# Binder variants against a Streptomyces ANTAR domain-containing protein

The target is an ANTAR domain-containing protein from Streptomyces.

Target sequence: MTVTDRARARLDEATGIVAIVGGVTRERARAVLGEMAAHTRIKEQHVAELVVEWAVSGRLPAELRRELGRRLDAGQGAPAAEPAG

Starting minibinder: PTLKEKIRTLINILKFARELVRELRRRGKKVAVTLEEFLQNIKEAIEGNFGKELDMIKLVEELRERIKKGGITTEELIEIAIKKLKKFLAKA

In silico complex, binder last:
């Protein structure tokens, strides 16, 4: 497995974790990871590694934990009938 | 990672999900997905971590049958999944 393949696998794992934890679609979970990376200035592949480690150990840097909560809350507080999104 | 470690990791993920669902309920909110979509997320995580392991496939189908009977919340589905996984962990 190449370095790029391992990074893809971690991103897929992290997406699945966020989808379960957040009660959101995989598509939304994938977007959340990108938003977390952008807002924290941490590379997306690193965010994925940290999320996978969180599932294993329970440890997630406080900044990422807050950003994850913020991104999940923004999507889940809206009524399902919101036509714009 | 060993079979036991994979099962523990999945239990951890579900415990985190349980805490989110409880917090959303306190705020008068709901998860964005249906019970079937939530189960699909679990199924995909199982396939990614365990492949076609027969006991894990059976676990997913048992959860689906519970959803079909109706009268279950997302929190209750998560609790059933955790209980079933803990039984598998004890046997692994």
């Amino acid at each position: 497995m190449t370095v790029t393949d391992r990074a893809r696998a971690r991103l897929d794992e992290a997406t699945g974790i966020v989808a379960i934890v957040g009660g959101v679609t995989r598509e939304r979970a994938r977007a959340v990871l990108g938003e977390m990376a952008a807002h924290t200035r941490i590379k997306e592949q690193h965010v994925a590694e940290l999320v996978v480690e969180w599932a294993v150990s329970g440890r997630l840097p406080a900044e990422l934990r807050r950003e994850l909560g913020r991104r999940l809350d923004a999507g889940q507080g809206a009524p399902a009938a919101e036509p714009a999104g | 990672p060993t079979l036991k470690e994979k099962i523990r990791t999945l239990i951890n993920i579900l415990k985190f999900a349980r805490e989110l669902v409880r917090e959303l309920r306190r705020r008068g909110k709901k998860v964005a997905v249906t019970l079937e979509e939530f189960l699909q997320n679990i199924k995909e995580a199982i396939e990614g971590n365990f492949g076609k392991e027969l006991d894990m496939i059976k676990l997913v189908e048992e959860l689906r049958e519970r959803i079909k009977k109706g009268g279950i919340t997302t929190e209750e589905l998560i609790e059933i999944a955790i209980k079933k996984l803990k039984k598998f962990l004890a046997k692994a």

All structures and outcomes here are computational predictions, not laboratory measurements.

## 1. Asn41Phe

Binder Asn41, in helix 2, rests against target Ala19 and hydrogen-bonds to the backbone of target Val24. What does phenylalanine do here?

It is predicted to be strongly deleterious, so the starting design remains the parent. The variant cannot be placed reliably on the target. Plausibly, the ring is too bulky, and it cannot supply the amide's hydrogen bond.

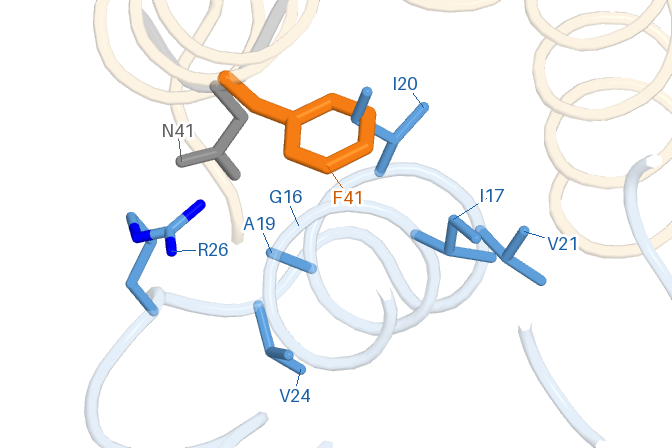
Asn41Phe laid onto the parent's pose, with the old side chain gray, the new one orange and target residues, including Ala19 and Val24, blue. Throughout, dashed lines are the polar contacts of just the one model drawn; the text goes by what most predictions agree on, which may be fewer bonds.

## 2. Asn49Val

Binder Asn49, in helix 2, only grazes target Glu13. How does valine compare?

The variant outperforms the parent in silico and replaces it. Val49 makes no consistent target contact, so the contacts leave the gain unexplained.

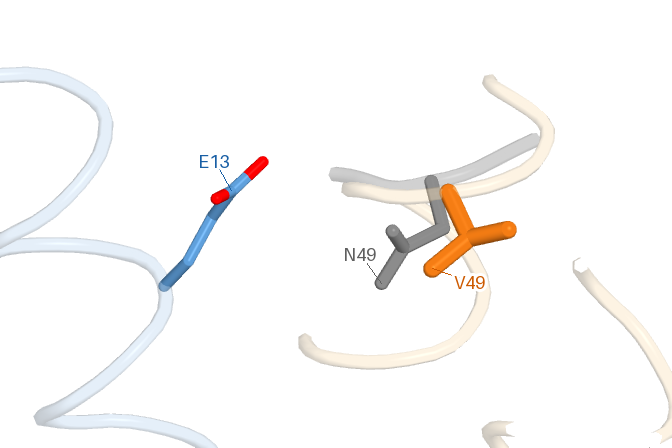
Asn49Val beside target Glu13.

## 3. Glu44Asp

Binder Glu44, in helix 2, forms a salt bridge with target Arg26. What happens with a shorter acid?

It underperforms in silico, and Glu44 stays. Aspartate hardly reaches Arg26, suggesting that the charge needs glutamate's extra methylene to meet its partner.

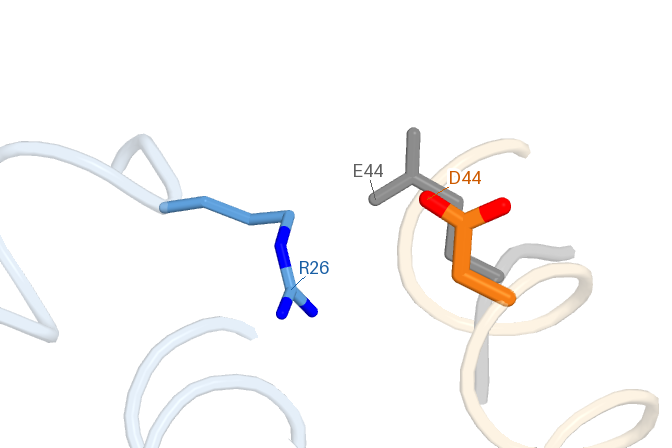
Glu44Asp beside target Arg26.

## 4. Lys29Met

Lys29, in the binder's loop, brushes target Asp73, Gly77 and Ala78. How does uncharged methionine fare?

It underperforms badly in silico and is dropped. Met29 lies against target Gln76, while binder Asn12 loses a hydrogen bond to the backbone of target Val56. That loss, or having less positive charge near Asp73 in this parent, may contribute.

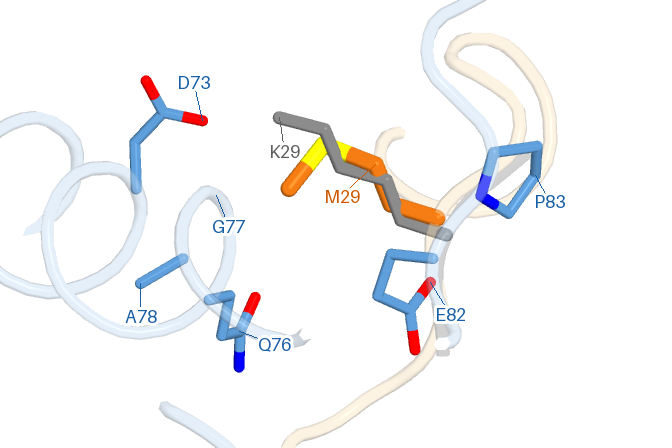
Lys29Met with target Asp73, Gln76, Gly77 and Ala78.

## 5. Ala45Tyr

Binder Ala45, in helix 2, makes marginal contact with target Ile20. What follows from a large aromatic side chain?

The substitution is predicted to be beneficial and is carried forward. Tyr45 packs against target Ile17 and Ile20, and binder Thr9, Asn41 and Ile42 gain contact with target Val56, Ala19 and Ile20, respectively. The ring probably covers hydrophobic surface that alanine leaves open.

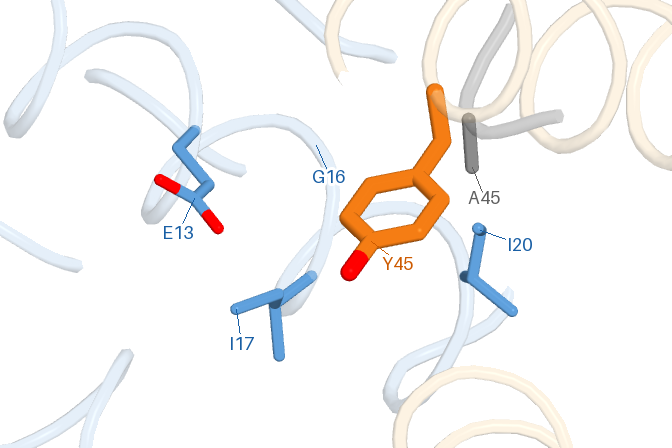
Ala45Tyr with target Gly16, Ile17 and Ile20.

## 6. Ala32Pro

Ala32, in the binder's loop, touches target Val24 and shares a backbone hydrogen bond with target Gly23. What does proline change?

The effect is predicted to be neutral, and the parent stands. Proline still touches Val24 but, lacking an amide hydrogen, loses the bond, which appears dispensable.

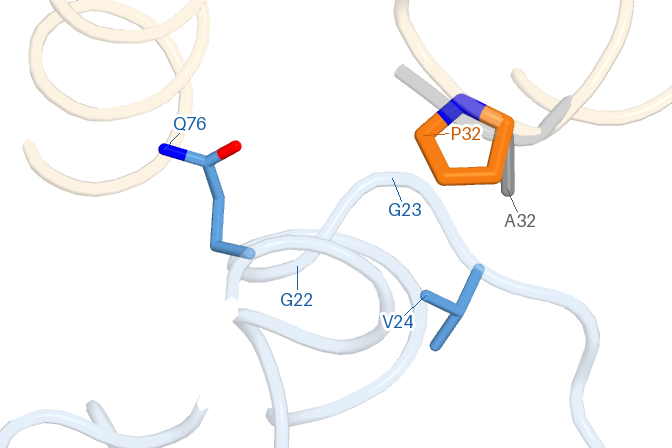
Ala32Pro with target Gly23 and Val24.

## 7. Val33Ser

Binder loop residue Val33 nestles against target Gly23, Val24 and Thr25, and its backbone hydrogen-bonds to that of Gly23. How does a small polar residue compare?

Serine is predicted to be strongly deleterious and is discarded. It keeps the backbone bond and adds a hydrogen bond to Gly23, but valine's packing disappears, as does that of binder Ala32 against target Val24. The added bond apparently cannot replace nonpolar contact.

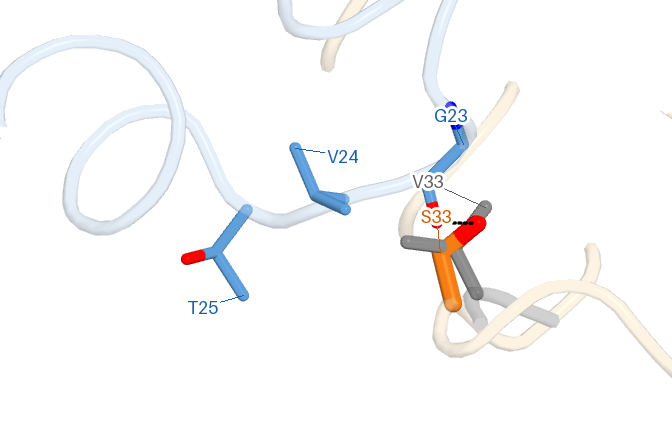
Val33Ser with target Gly23, Val24 and Thr25.

## 8. Glu76Ser

Binder Glu76, in helix 4, has no persistent contact with the target. Does serine make a difference?

The variant ties with the parent in silico and is not kept. Serine does not engage the target either, which likely explains the tie.

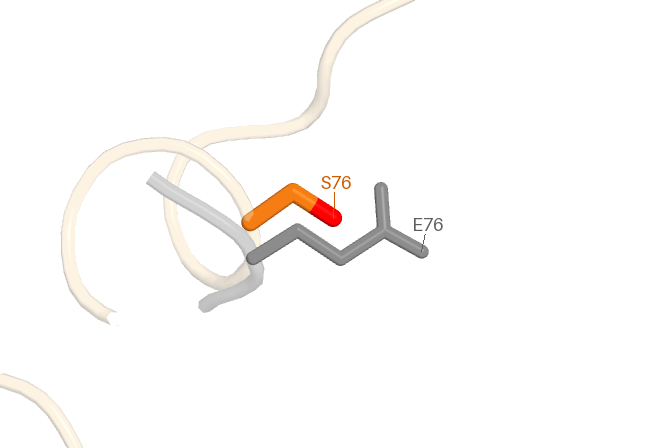
Glu76Ser, with no target residue near enough to draw.

## 9. Leu20Arg

Binder Leu20, in helix 1, sits against target Gly22. What does a long, positively charged side chain do?

Arginine outperforms leucine in silico, giving a new parent. It packs against target Val21 and Gly22 and forms a salt bridge with target Asp73, although binder Ala32 loses its packing with target Val24. Arginine seems to suit this boundary between nonpolar and acidic surface, offering a hydrocarbon stem and a charged tip.

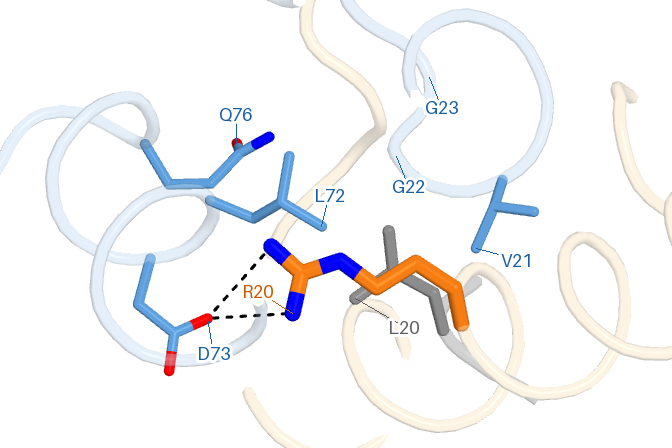
Leu20Arg with target Val21, Gly22 and Asp73.

## 10. Ala32Val

Binder Ala32 now meets the target only through its backbone bond to Gly23. Does a branched side chain matter?

Valine is predicted to be neutral, so alanine stays. The bond persists, and binder Asn41 gains a hydrogen bond to the backbone of target Ala19. Valine's extra carbons seem to find nothing to cover.

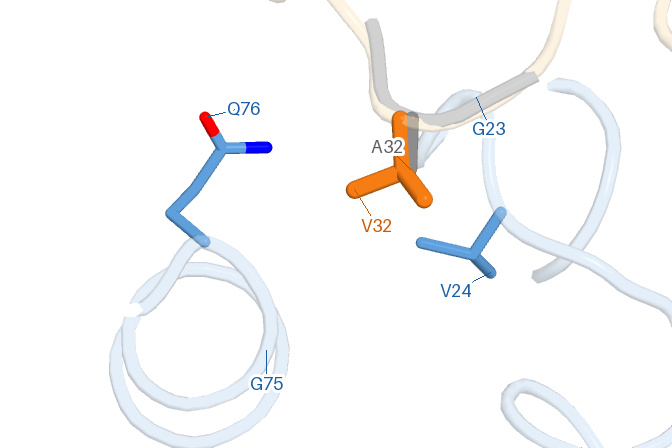
Ala32Val with target Gly23 and Val24.

## 11. Thr9Asn

Binder Thr9, in helix 1, leans on target Ala55. How does asparagine perform?

It matches the parent in silico and is set aside. Asn9 contacts target Ala55 and Val56, and binder Arg20 reaches target Leu72, but binder Asn12 loses its bond to the Val56 backbone. These changes may cancel.

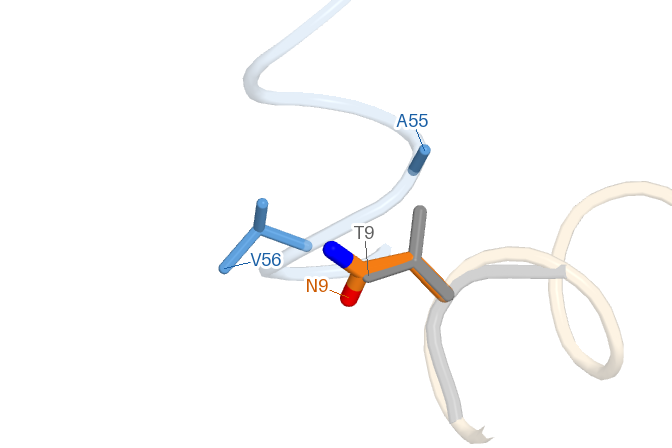
Thr9Asn with target Ala55 and Val56.

## 12. Val33Ile

Binder Val33 lies along target Gly23, Val24 and Thr25, backbone-bonded to Gly23. What if it grows by one carbon?

The substitution is predicted to be neutral, and valine remains. Isoleucine preserves the packing without the backbone bond, while binder Asn41 gains a bond to the backbone of target Ala19. Together with the serine variant, this suggests that packing matters most here.

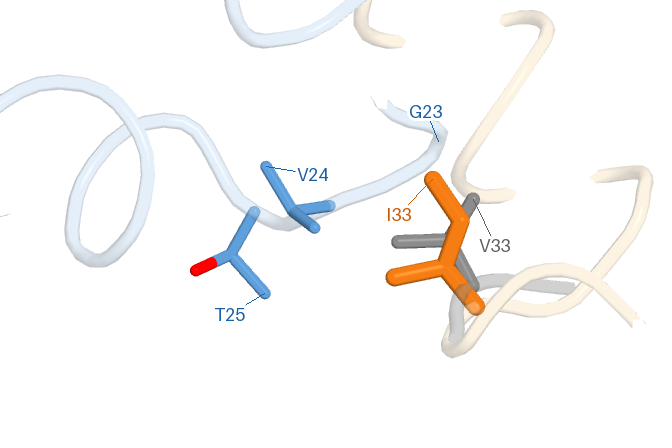
Val33Ile with target Gly23, Val24 and Thr25.

## 13. Ala32Pro

In the parent carrying Arg20, binder Ala32 offers just its backbone bond to target Gly23. How does proline fare in this setting?

Again it is predicted to be neutral and is not adopted. Proline trades the bond for contact with target Val24, and binder Asn41 bonds to the backbone of target Ala19, possibly compensating.

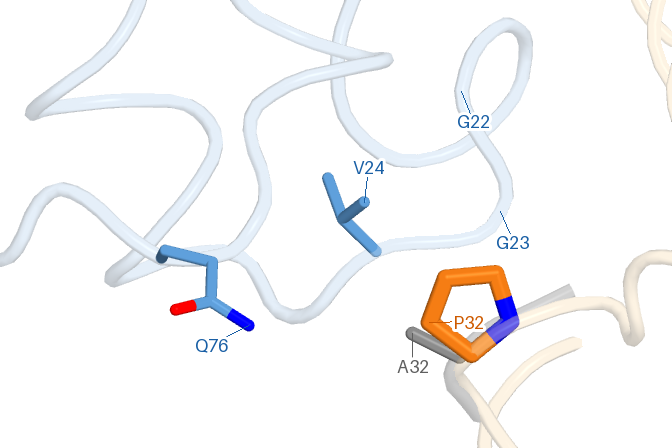
Ala32Pro with target Gly22, Gly23 and Val24.

## 14. Lys29Glu

Binder Lys29 now only skims target Gln76. What does reversing its charge do?

Variant and parent perform alike in silico, and lysine is retained. Glutamate also skims Gln76. A positive charge is therefore not always needed here. Perhaps binder Arg20 now satisfies target Asp73, but the contrast with methionine remains uncertain because the parents differ.

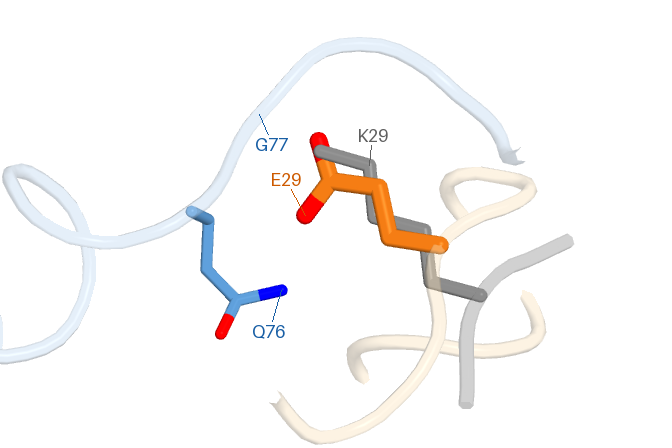
Lys29Glu with target Gln76 and Gly77.

## 15. Val31Ala

Val31, in the binder's loop, contacts target Gly23. What comes of trimming it?

The predicted effect is neutral, leaving the parent unchanged. Alanine still reaches Gly23, which may suffice, although binder Phe38 and Glu44 lose packing against target Gly23 and Arg26, respectively.

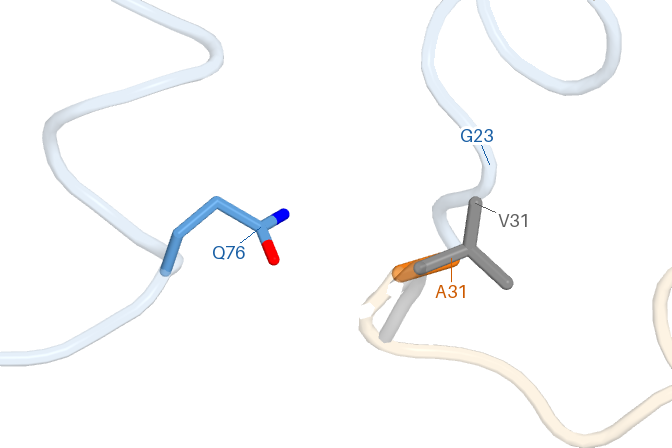
Val31Ala with target Gly23 and Gln76.

## 16. Val31Ile

And what if binder Val31, resting on target Gly23, is enlarged instead?

Isoleucine comes out level in silico and is not carried forward. It touches Gly23, while binder Phe38 ceases to. Size seems to matter little among these nonpolar residues.

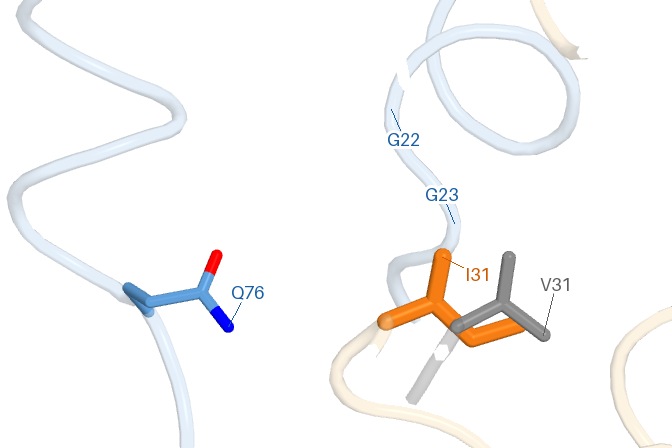
Val31Ile with target Gly22, Gly23 and Gln76.

## 17. Arg20Lys

Binder Arg20 lies across target Val21 and Gly22 and pairs with target Asp73. How does lysine compare?

It is predicted to be neutral, and arginine stays. Lysine keeps the salt bridge but loses the packing, and binder Glu23 ends up near the like-charged Asp73. The salt bridge thus looks like this position's main contribution.

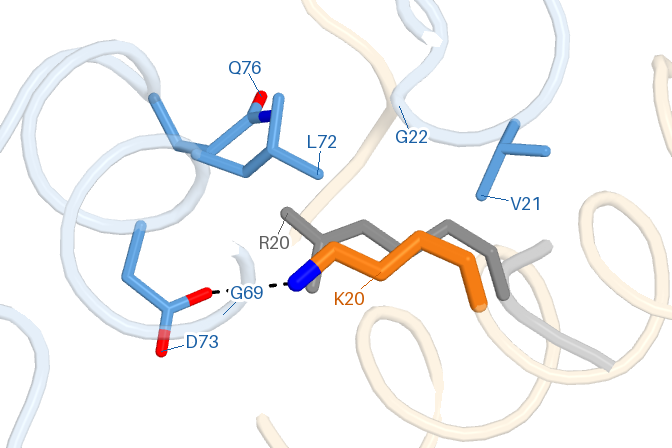
Arg20Lys with target Val21, Gly22 and Asp73.

## What the target wants from a binder

The best design carries Leu20Arg/Ala45Tyr/Asn49Val. It far outperforms the start in silico and has a confidently predicted interface.

Final sequence: PTLKEKIRTLINILKFARERVRELRRRGKKVAVTLEEFLQNIKEYIEGVFGKELDMIKLVEELRERIKKGGITTEELIEIAIKKLKKFLAKA

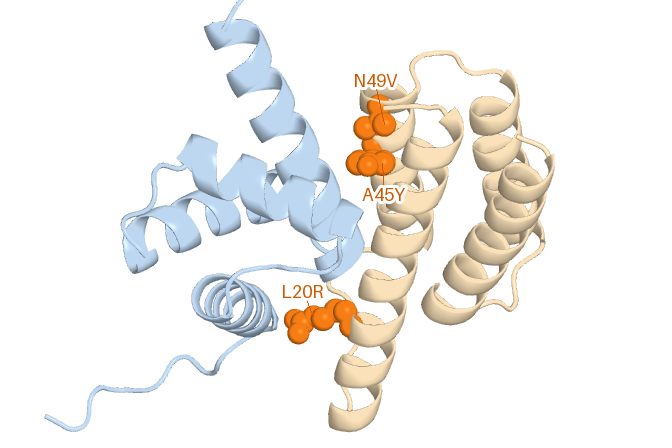
The final complex, with the target pale blue, the binder pale orange and the Leu20Arg/Ala45Tyr/Asn49Val side chains as orange spheres.

The predictions favor hydrophobic cover over target Ile17, Ile20 and Val21. On the binder, tyrosine at 45 adds to the cover from Ile13, Phe16, Ala17, Phe38 and Ile42, which are not varied here. Binder Asn12, also untested, bonds to the backbone of target Ala55 and Val56. Valine is preferred to asparagine at binder position 49 and touches target Glu13 in the final model, though the reason for its benefit is unclear.

Along the target's Gly23–Thr25 loop, the predictions favor a branched nonpolar residue at binder position 33 and the hydrogen-bonding asparagine at 41. They also favor charges long enough to reach their partners: arginine or lysine at binder position 20 for target Asp73, and glutamate at 44 for target Arg26.

Binder positions 9, 31, 32 and 76 tolerate the substitutions tried. The predictions argue against phenylalanine at 41, serine at 33, aspartate at 44 and, at least in the parent tested, methionine at 29.